# An antibody Fv against RibF of Geobacillus thermodenitrificans

The surface at issue is a patch of helices and adjoining loops on RibF, the putative bifunctional riboflavin kinase/FMN adenylyltransferase of Geobacillus thermodenitrificans. Arginines and acidic residues lie side by side there, interspersed with valine, isoleucine and leucine. The binder is an antibody Fv. All structures and effects on binding described here are a prediction model's estimates, and none has been measured.

Target sequence: MKVHEANQGLTLPGSVVAIGAFDGVHQGHQAVLRQAVERSRQLGVESVAYTIDPPPRCRFQGSRMLTTLQEKLDRFAVLGLNHAVVAHFDERYAARRVDAFIRELTALNPREVIVGQDFRFGRNREGDVALLRRHFPVRIVQTVCCADGQRISSTRIRELIERGEWEQSTVLLGWPLSS

Starting design: VH: QVQLQQWGAGLLKPSETLSLTCAVYGGSISSYYWSWIRQPPGKGLEWIGYIYYSGSTNYNPSLKSRVTISVDTSKNQFSLKLNSVTAADTAVYYCARDWGEYAFDIWGQGSLVTVSS VL: DIQMTQSPTSLSASVGDRVTITCRASQGISNWLTWYQQKPEKAPKSLIYAASSLQSGVPSRFSGSGSGTDFTLTISSLQPEDFATYYCQQYYDYPWTFGQGTRLEIK

The predicted pose of the binder on its target:
């Protein structure tokens, strides 16, 4: 897997791009990323994980990161991604207009963009899936639930870790906890 | 073809409020940014600010305390108010469509606003 | 604020001439630069966006080049309708700013 910074201007002749913070690369994130790998193979193009570091919740709300950046990238490689594009998240990035993000994606020449159900982007979260669909073919990956019917999320995994629920947190995450 | 038409009072006294409206024809105000730009007679261009169709704004710091940009999506219009005008605010005011790598690709016809002494 | 400095401030040329106008940014702006043409008593018209991309409906005699801090607008063979004032504008960081303009006049 090749790793790029978003500001390096990676250009591809075609791609399938999965977008998200992917904190922890939990089983819900893995559903998005595996679909990107599968679709890229079907379309004969390369798969890209476009990821934001640190996750916005960690930057603005002080939420604990589930993984370091390197741990997240290692997990992308295990899932079979061809490229990772890492965008540095700071106040300048958060203040960017929605059209700046669309321009970055356009350089990757996406045949499909794969996002989770609640995907938002740009200043004040003004970018949504409807806007993204005006520019690219977009596939939404459905919410992944565990055996008890509850949604898998980074927030729930953080809560389980804080409570000392290690076995359950590992099941939802799908990876060993960091030491 | 998308076109912008603008209107509002052209002659003001000091301390009055400048008020201009821009209407979007042949297209939708939705999913775009909309800017106001001004040009004093015989001078260069100054960006005043923008509004996103959802209502979010960003203003030039030099004018921020006096400027309000508003949008009415039901009328397909956006507007500019500039409070407490002086002779320095005399200019041609333009509305413009504002998007992506194109910057300002469509401009209104311009409105001359004169502030008398 | 990012200052945009155009050169020359004014230029006299004849029909058929090759004309070059430059724009310098006070810091790096990548390729986030647009060129406008403005005729007397008219709104500016977009010519070149993203430093080098030709706007729809603009004649191919117009071209843009540059990246970072130094940018160039070129008119390869000047036509009578090209006598106007030209502005560059950066849209890299706020506030968005324009160059002071270059007046292109008939010789």
């Amino acid at each position: 897997m090749k790793v790029h910074e978003a500001n390096q201007g990676l250009t591809l002749p075609g791609s399938v791009v999965a977008i998200g913070a992917f904190d922890g690369v939990h089983q819900g994130h893995q559903a998005v990323l595996r679909q990107a790998v599968e679709r890229s193979r079907q379309l004969g193009v390369e798969s890209v994980a476009y990821t934001i570091d640190p996750p916005p919740r960690c930057r603005f709300q002080g939420s604990r990161m589930l993984t370091t950046l390197q741990e997240k990238l290692d997990r992308f490689a295990v899932l079979g991604l061809n490229h990772a594009v890492v965008a540095h998240f700071d106040e300048r990035y958060a203040a960017r207009r929605v059209d700046a993000f669309i321009r970055e994606l356009t350089a990757l020449n996406p045949r499909e963009v794969i996002v989770g159900q609640d995907f938002r982007f740009g200043r004040n979260r003004e970018g949504d899936v409807a806007l993204l669909r005006r520019h690219f073919p977009v596939r939404i990956v459905q919410t992944v639930c565990c055996a008890d019917g509850q949604r898998i999320s980074s927030t729930r995994i953080r809560e389980l870790i804080e409570r000392g629920e290690w076995e359950q947190s590992t099941v939802l995450l799908g990876w060993p906890l960091s030491s | 073809q998308v076109q912008l038409q603008q209107w509002g009072a052209g002659l003001l006294k000091p301390s009055e409020t400048l008020s201009l409206t821009c209407a979007v024809y042949g297209g939708s105000i939705s999913s775009y940014y909309w800017s106001w730009i001004r040009q004093p007679p015989g001078k260069g261009l100054e960006w005043i600010g923008y509004i996103y169709y959802s209502g979010s704004t960003n203003y030039n710091p030099s004018l921020k305390s006096r400027v309000t940009i508003s949008v009415d999506t039901s009328k397909n219009q956006f507007s500019l108010k500039l409070n407490s005008v002086t002779a320095a605010d005399t200019a041609v005011y333009y509305c413009a469509r504002d998007w992506g790598e194109y910057a300002f690709d469509i401009w209104g016809q311009g409105s001359l606003v004169t502030v008398s002494s | 604020d990012i200052q945009m400095t155009q050169s020359p401030t004014s230029l006299s040329a004849s029909v058929g001439d090759r004309v070059t106008i430059t724009c310098r940014a006070s810091q790096g702006i990548s390729n986030w630069l647009t060129w406008y043409q403005q005729k007397p008593e008219k709104a500016p018209k977009s010519l070149i966006y993203a430093a080098s991309s030709l706007q729809s409906g603009v004649p191919s005699r117009f071209s843009g080049s540059g990246s970072g801090t130094d940018f160039t607008l070129t008119i390869s063979s000047l036509q009578p309708e090209d006598f106007a004032t030209y502005y560059c504008q950066q849209y890299y960081d706020y506030p968005w700013t324009f160059g002071q303009g270059t007046r292109l006049e008939i010789k």

Residues are numbered sequentially along each chain, without an antibody numbering scheme. Each trial applies its mutations to the template, the best design so far, and is compared with it. The first template is the starting design, which has no reliable placement on the target.

## 1. Heavy-chain Ile29Phe and Ser31Gly, light-chain Asn31Ser

With heavy-chain Ile29Phe and Ser31Gly and light-chain Asn31Ser applied, predicted binding is probably reduced. CDR-H1 receives an aromatic ring and a flexible glycine, while CDR-L1 trades an amide for a hydroxyl. Neither design docks convincingly, so contacts cannot explain the difference. The template stands.

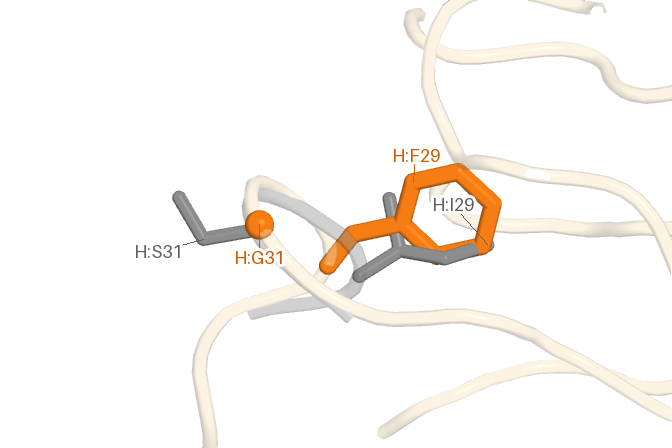
Heavy-chain Ser31Gly and Ile29Phe, with the old binder overlaid on the new pose, old side chains in gray and new in orange; target residues, blue in close-ups, are too distant to appear. In every panel, a dashed line is a polar contact in that particular model; the discussion ignores those that don't recur across predictions.

## 2. Heavy-chain Ser31Asn, light-chain Asn31Ser

Upon heavy-chain Ser31Asn and light-chain Asn31Ser, the modelled complex probably forms less readily. These reciprocal exchanges in CDR-H1 and CDR-L1 alter the reach of small polar groups without changing charge. The placement remains uncertain and offers no explanation, and neither mutation is kept.

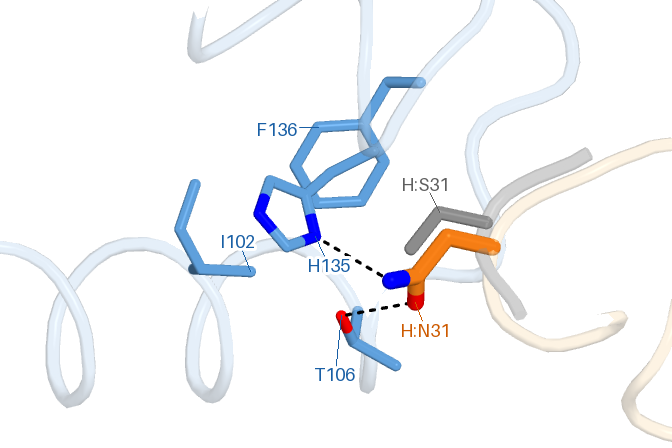
Heavy-chain Ser31Asn with target Ile102, Thr106, His135 and Phe136, the old binder overlaid on the new pose.

## 3. Heavy-chain Ala103Pro and Ile106Tyr, light-chain Asn31Ser

If we introduce heavy-chain Ala103Pro and Ile106Tyr with light-chain Asn31Ser, computed binding is probably looser. Proline restricts the CDR-H3 backbone, and tyrosine adds bulk at the base of that loop. Either could reshape it, but there is no dependable interface against which to check this. The template is unchanged.

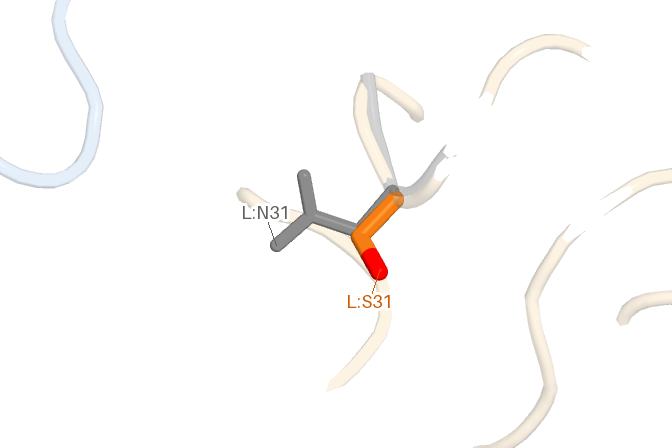
Light-chain Asn31Ser, the old binder overlaid on the new pose, with no target residue near enough to draw.

## 4. Heavy-chain Ser30Asp, light-chain Asn31Ser

Carrying heavy-chain Ser30Asp and light-chain Asn31Ser, the binder forms a predicted interaction that is probably weaker than the template's. The aspartate gives CDR-H1 a negative charge, but with the docking unresolved, no partner can be assigned to it. The starting design remains the template.

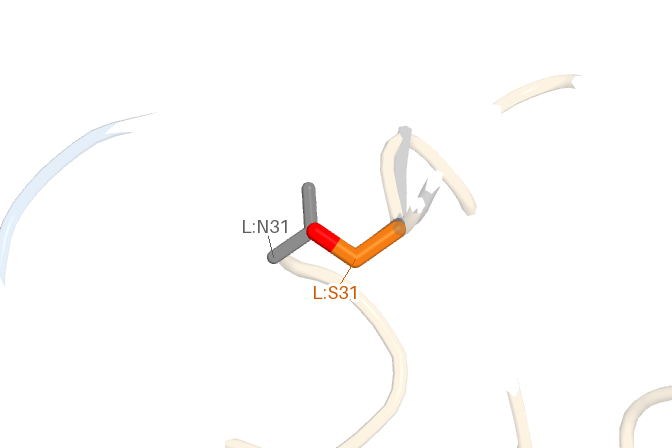
Light-chain Asn31Ser in an overlay of the old binder on the new pose, with the target out of range.

## 5. Heavy-chain Asn58Asp, light-chain Tyr92Asp

Set against the template, the design with heavy-chain Asn58Asp and light-chain Tyr92Asp is predicted to bind far better. The Fv now adopts a well-defined position. Heavy-chain Asp58, in CDR-H2, just reaches target Arg123, while light-chain Asp92, in CDR-L3, makes no consistent contact.

Such sparse contacts do not account for so large a gain. The added negative charge may complement the target's arginines at a distance, but neither mutation is tested alone. Both enter the template.

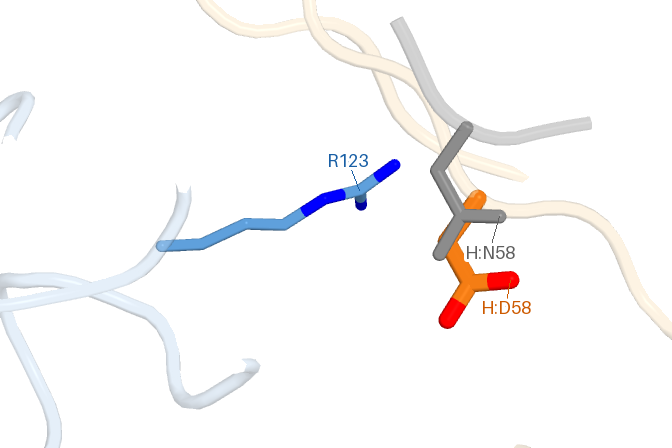
Heavy-chain Asn58Asp with target Arg123.

## 6. Heavy-chain Asp58Asn, light-chain Asn31Ser

For heavy-chain Asp58Asn with light-chain Asn31Ser, the model expects binding to fall sharply. The carboxylate beside target Arg123 becomes a neutral amide, and the defined placement is lost although light-chain Asp92 remains. Since light-chain Asn31 has no regular target partner, the missing charge is the likelier cause, though the pairing leaves this unproven. The template keeps its aspartate.

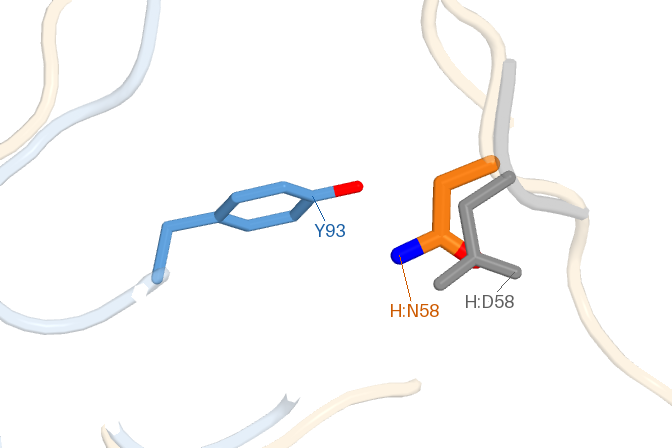
Heavy-chain Asp58Asn with target Tyr93, the old binder overlaid on the new pose.

## 7. Heavy-chain Asp98Lys and Trp99Ala, light-chain Trp32Glu and Tyr91Trp

With heavy-chain Asp98Lys and Trp99Ala and light-chain Trp32Glu and Tyr91Trp applied, predicted binding is greatly reduced. In the template's CDR-H3, heavy-chain Asp98 forms a salt bridge with target Arg97, despite lying near the like charge of target Asp99. Heavy-chain Trp99 rests against target Val98, Asp99, Ile102, Leu131 and His135. Target Arg103 lies against light-chain Trp32 and hydrogen-bonds to the backbone of light-chain Tyr91.

The variant has no settled placement. Reversing a paired charge and removing two broad indole rings plausibly dismantles the center of the interface, though the effects cannot be separated. All four mutations are discarded.

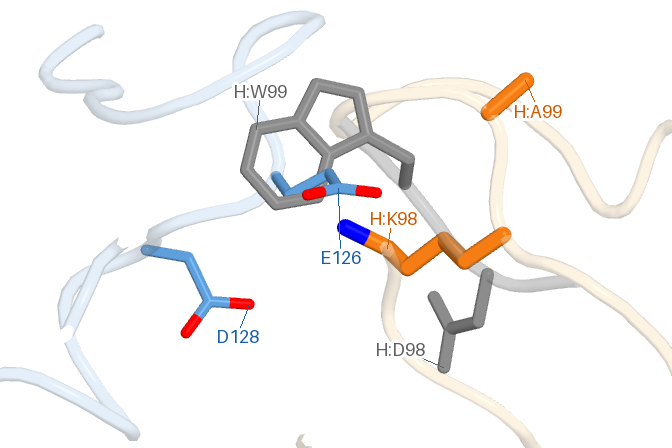
Heavy-chain Trp99Ala and Asp98Lys with target Glu126 and Asp128, the old binder overlaid on the new pose.

## 8. Heavy-chain Tyr52Ser, Ser54Ile, Ser56Tyr and Trp99His

Upon heavy-chain Tyr52Ser, Ser54Ile, Ser56Tyr and Trp99His, the complex is expected to form far less readily. In the template's CDR-H2, heavy-chain Tyr52 lies against target Val98 and Glu126. Heavy-chain Ser54 and Ser56 hydrogen-bond to that glutamate, and Ser56 also bonds to target Asn124.

Isoleucine has no hydroxyl to offer, tyrosine holds its hydroxyl much farther out than serine, and the other two mutations shrink aromatic packing surfaces. Any of these could explain why the variant no longer docks reliably. The template stands.

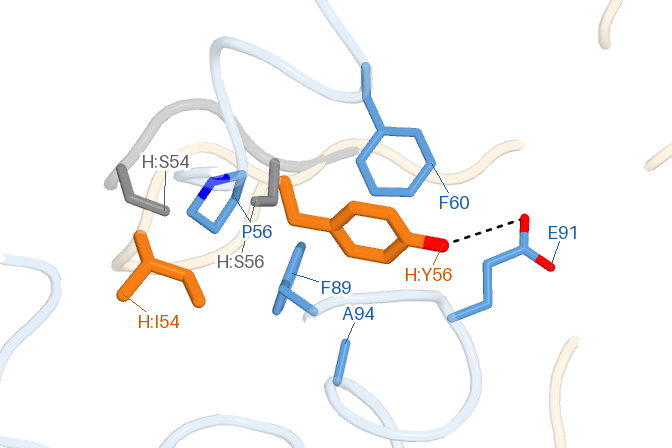
Heavy-chain Ser56Tyr and Ser54Ile with target Pro56, Phe60, Phe89, Glu91 and Ala94, the old binder overlaid on the new pose.

## 9. Heavy-chain Ser31Tyr and Tyr53His, light-chain Asn31Ser

If we introduce heavy-chain Ser31Tyr and Tyr53His with light-chain Asn31Ser, the prediction is much looser binding. Of the residues replaced, only heavy-chain Ser31 consistently engages the target, through a hydrogen bond to Arg134. A bulky ring may disturb that arrangement, but the variant's position is too uncertain to show how. The template is retained.

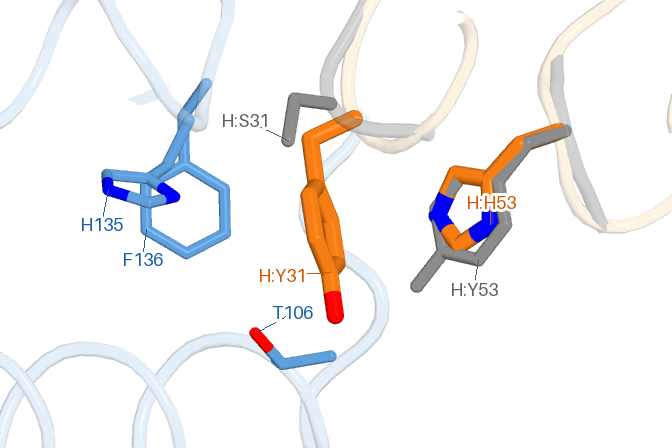
Heavy-chain Ser31Tyr and Tyr53His with target Thr106, His135 and Phe136, the old binder overlaid on the new pose.

## 10. Heavy-chain Ser31Tyr, Tyr53His and Glu101Tyr, light-chain Asn31Ser

Carrying heavy-chain Ser31Tyr, Tyr53His and Glu101Tyr with light-chain Asn31Ser, the binder is predicted to interact more strongly than the template. Where heavy-chain Glu101 only grazes target Arg103 and Thr106, tyrosine packs against both. Heavy-chain Tyr31 exchanges the serine's hydrogen bond for packing against target Leu131 and Arg134, and heavy-chain Ser54 settles against target Glu126. Heavy-chain 53 and light-chain 31 remain without lasting contacts.

Only Glu101Tyr distinguishes this design from that of trial 9, so it accounts for the reversal in this background. Although glutamate could in principle pair with arginine, this part of the target helix seems to prefer a neutral side chain that covers it. All four mutations join the template.

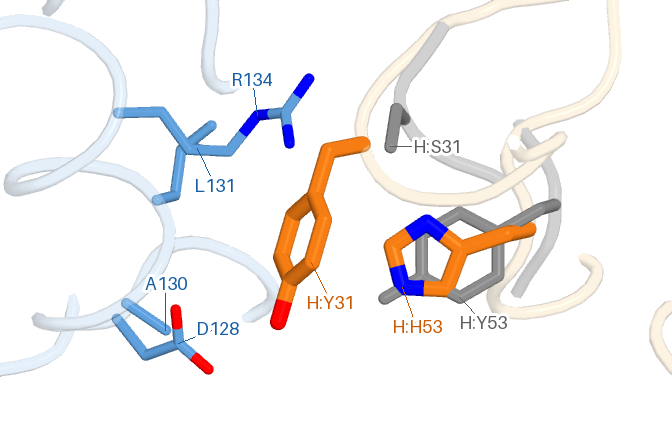
Heavy-chain Ser31Tyr and Tyr53His with target Asp128, Ala130, Leu131 and Arg134.

## 11. Heavy-chain Tyr101Leu, light-chain Ala50Lys

Compared with the template, the design with heavy-chain Tyr101Leu and light-chain Ala50Lys is computed to bind better. Leucine preserves the packing against target Arg103 and Thr106, suggesting that nonpolar bulk suffices without a ring. Light-chain 50, in CDR-L2, has no persistent contact as either alanine or lysine.

Elsewhere, heavy-chain Trp99 regains packing against target Val98, while heavy-chain Tyr50 loses a hydrogen bond to target Arg123. The gain cannot be assigned to either mutation, and both are carried forward.

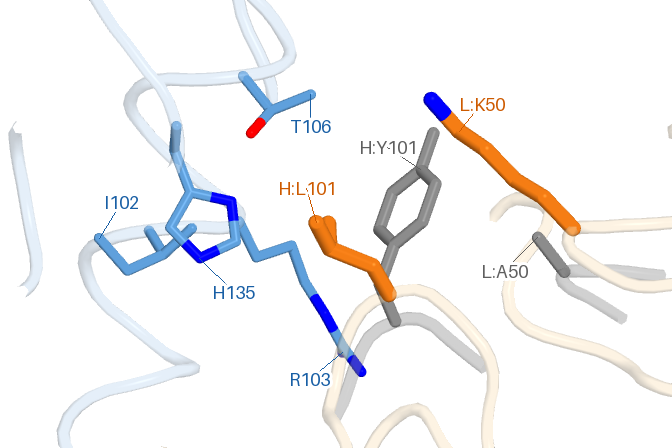
Heavy-chain Tyr101Leu and light-chain Ala50Lys with target Ile102, Arg103, Thr106 and His135.

## 12. Heavy-chain Tyr33Glu and Leu101Tyr, light-chain Asp92Tyr

For heavy-chain Tyr33Glu and Leu101Tyr with light-chain Asp92Tyr, the model expects binding to fall steeply. Heavy-chain Tyr33, in CDR-H1, lies across target Arg97, Val98 and Asp99 and hydrogen-bonds to the Val98 backbone. Glutamate lacks that ring and could repel target Asp99. The light-chain mutation removes a charge that skims target Arg103.

The variant cannot be placed with confidence. Because heavy-chain Tyr101 is accommodated in trial 10, the other two mutations are the likelier causes. None is kept.

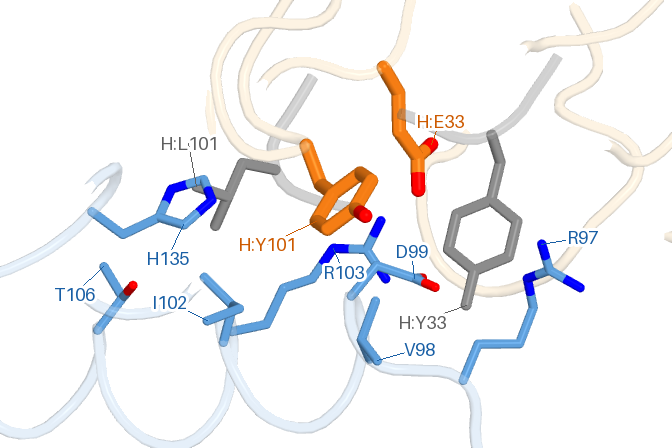
Heavy-chain Leu101Tyr and Tyr33Glu with target Arg97, Val98, Asp99, Ile102, Arg103, Thr106 and His135.

## 13. Light-chain Gly28Asp, Ser30His and Gln89Leu

With light-chain Gly28Asp, Ser30His and Gln89Leu applied, predicted binding is roughly maintained. None of the original residues, in CDR-L1 and CDR-L3, steadily engages the target, and among their replacements only the histidine brushes it, at Asn7. These positions appear peripheral to recognition. The template stays as it is.

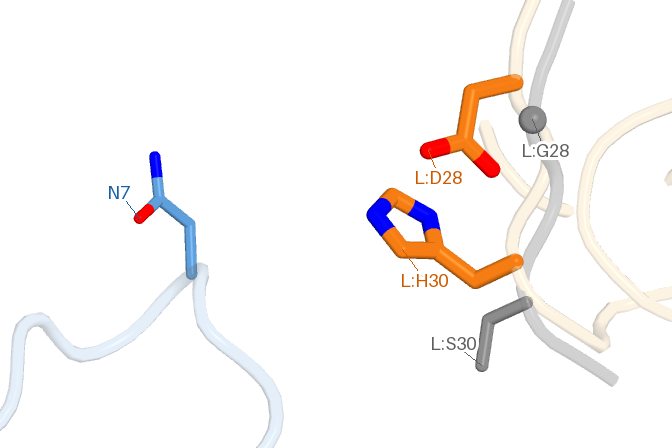
Light-chain Ser30His and Gly28Asp with target Asn7.

## 14. Heavy-chain Tyr32Asp and Trp99Lys

Upon heavy-chain Tyr32Asp and Trp99Lys, the modelled complex forms far less readily. Heavy-chain 32 has only marginal contact with target Arg134, before and after. At heavy-chain 99, however, tryptophan covers target Val98, Asp99, Leu131 and His135, whereas lysine scarcely reaches Arg97 and Asp99.

Heavy-chain Tyr50 recovers its hydrogen bond to target Arg123, and heavy-chain Asp98 gains a backbone hydrogen bond with target Arg97 while escaping the like charge of target Asp99. These gains evidently do not compensate, which points to the lost indole packing as the main cost. The template is unchanged.

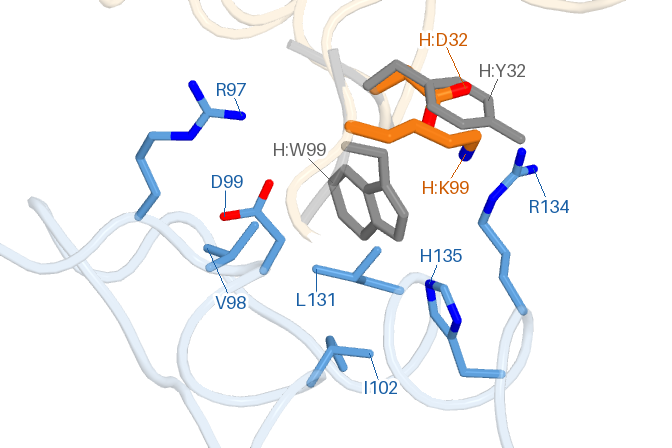
Heavy-chain Trp99Lys and Tyr32Asp with target Arg97, Val98, Asp99, Ile102, Leu131, Arg134 and His135.

## 15. Heavy-chain His53Arg, light-chain Lys50Ala

If we introduce heavy-chain His53Arg and light-chain Lys50Ala, we see looser predicted binding. The arginine just reaches target Asp128, where histidine has no regular contact, but forms no salt bridge. Its neighbor, heavy-chain Tyr52, loses its packing against target Val98. That loss may be responsible, though an indirect contribution from light-chain Lys50, which has no stable target contact, is also possible. Neither mutation is adopted.

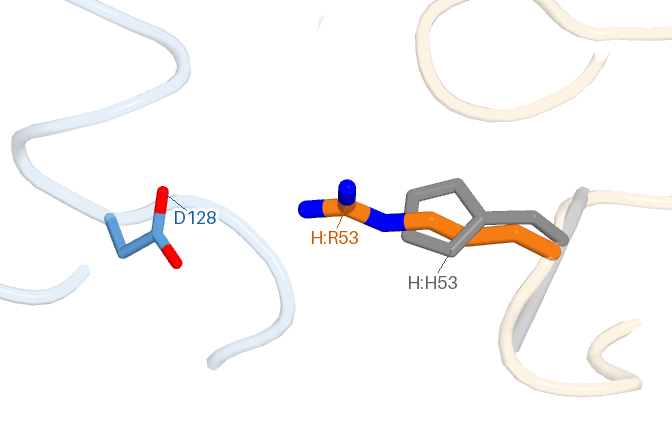
Heavy-chain His53Arg with target Asp128.

## The resulting design

The best design is that of trial 11, which has a confidently modelled interface and is predicted to bind far better than the start. It carries heavy-chain Ser31Tyr, Tyr53His, Asn58Asp and Glu101Leu, with light-chain Asn31Ser, Ala50Lys and Tyr92Asp.

Final design: VH: QVQLQQWGAGLLKPSETLSLTCAVYGGSISYYYWSWIRQPPGKGLEWIGYIYHSGSTDYNPSLKSRVTISVDTSKNQFSLKLNSVTAADTAVYYCARDWGLYAFDIWGQGSLVTVSS VL: DIQMTQSPTSLSASVGDRVTITCRASQGISSWLTWYQQKPEKAPKSLIYKASSLQSGVPSRFSGSGSGTDFTLTISSLQPEDFATYYCQQYDDYPWTFGQGTRLEIK

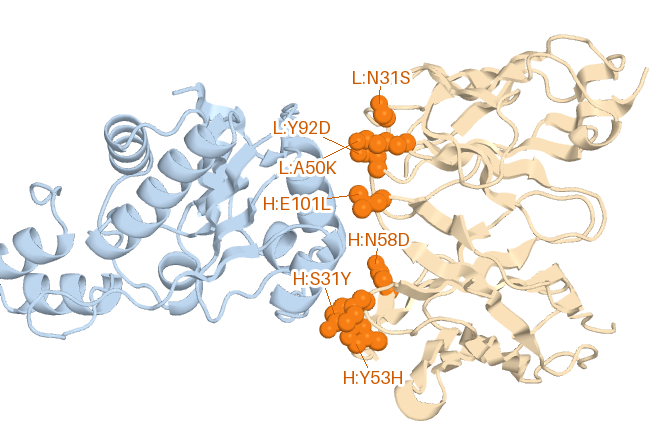
The whole final complex, with the target in pale blue, the binder in pale orange and side chains that differ from the start as orange spheres.

## What this surface asks of a binder

The predictions favor an aromatic center, with heavy-chain Trp99 spanning target Val98, Asp99, Leu131 and His135, and heavy-chain Tyr33 lying along target Arg97 to Asp99. Target Arg97 is held by a carboxylate, heavy-chain Asp98, and by the rings of heavy-chain Tyr50 and light-chain Tyr94.

Around target Arg103, they favor neutral packing from light-chain Trp32 and a leucine or tyrosine at heavy-chain 101, supported by backbone hydrogen bonds from heavy-chain Gly100 and light-chain Tyr91. Heavy-chain Tyr31 covers target Leu131 and Arg134, but appears in favored designs only once heavy-chain Glu101 is replaced.

The target loop bearing Asn124 and Glu126 is matched by small hydroxyl side chains at heavy-chain 54 and 56, beside heavy-chain Tyr52. Aspartates at heavy-chain 58 and light-chain 92 are favored as a pair, perhaps for their attraction to nearby target arginines.

The changes to avoid, all inferred from combined mutations, are shrinking or charging the central aromatics, reversing the charge of heavy-chain Asp98, enlarging the CDR-H2 serines and removing either added aspartate. Highly charged as this surface is, the predictions favor covering much of it with rings and nonpolar side chains, with acidic groups at a few positions.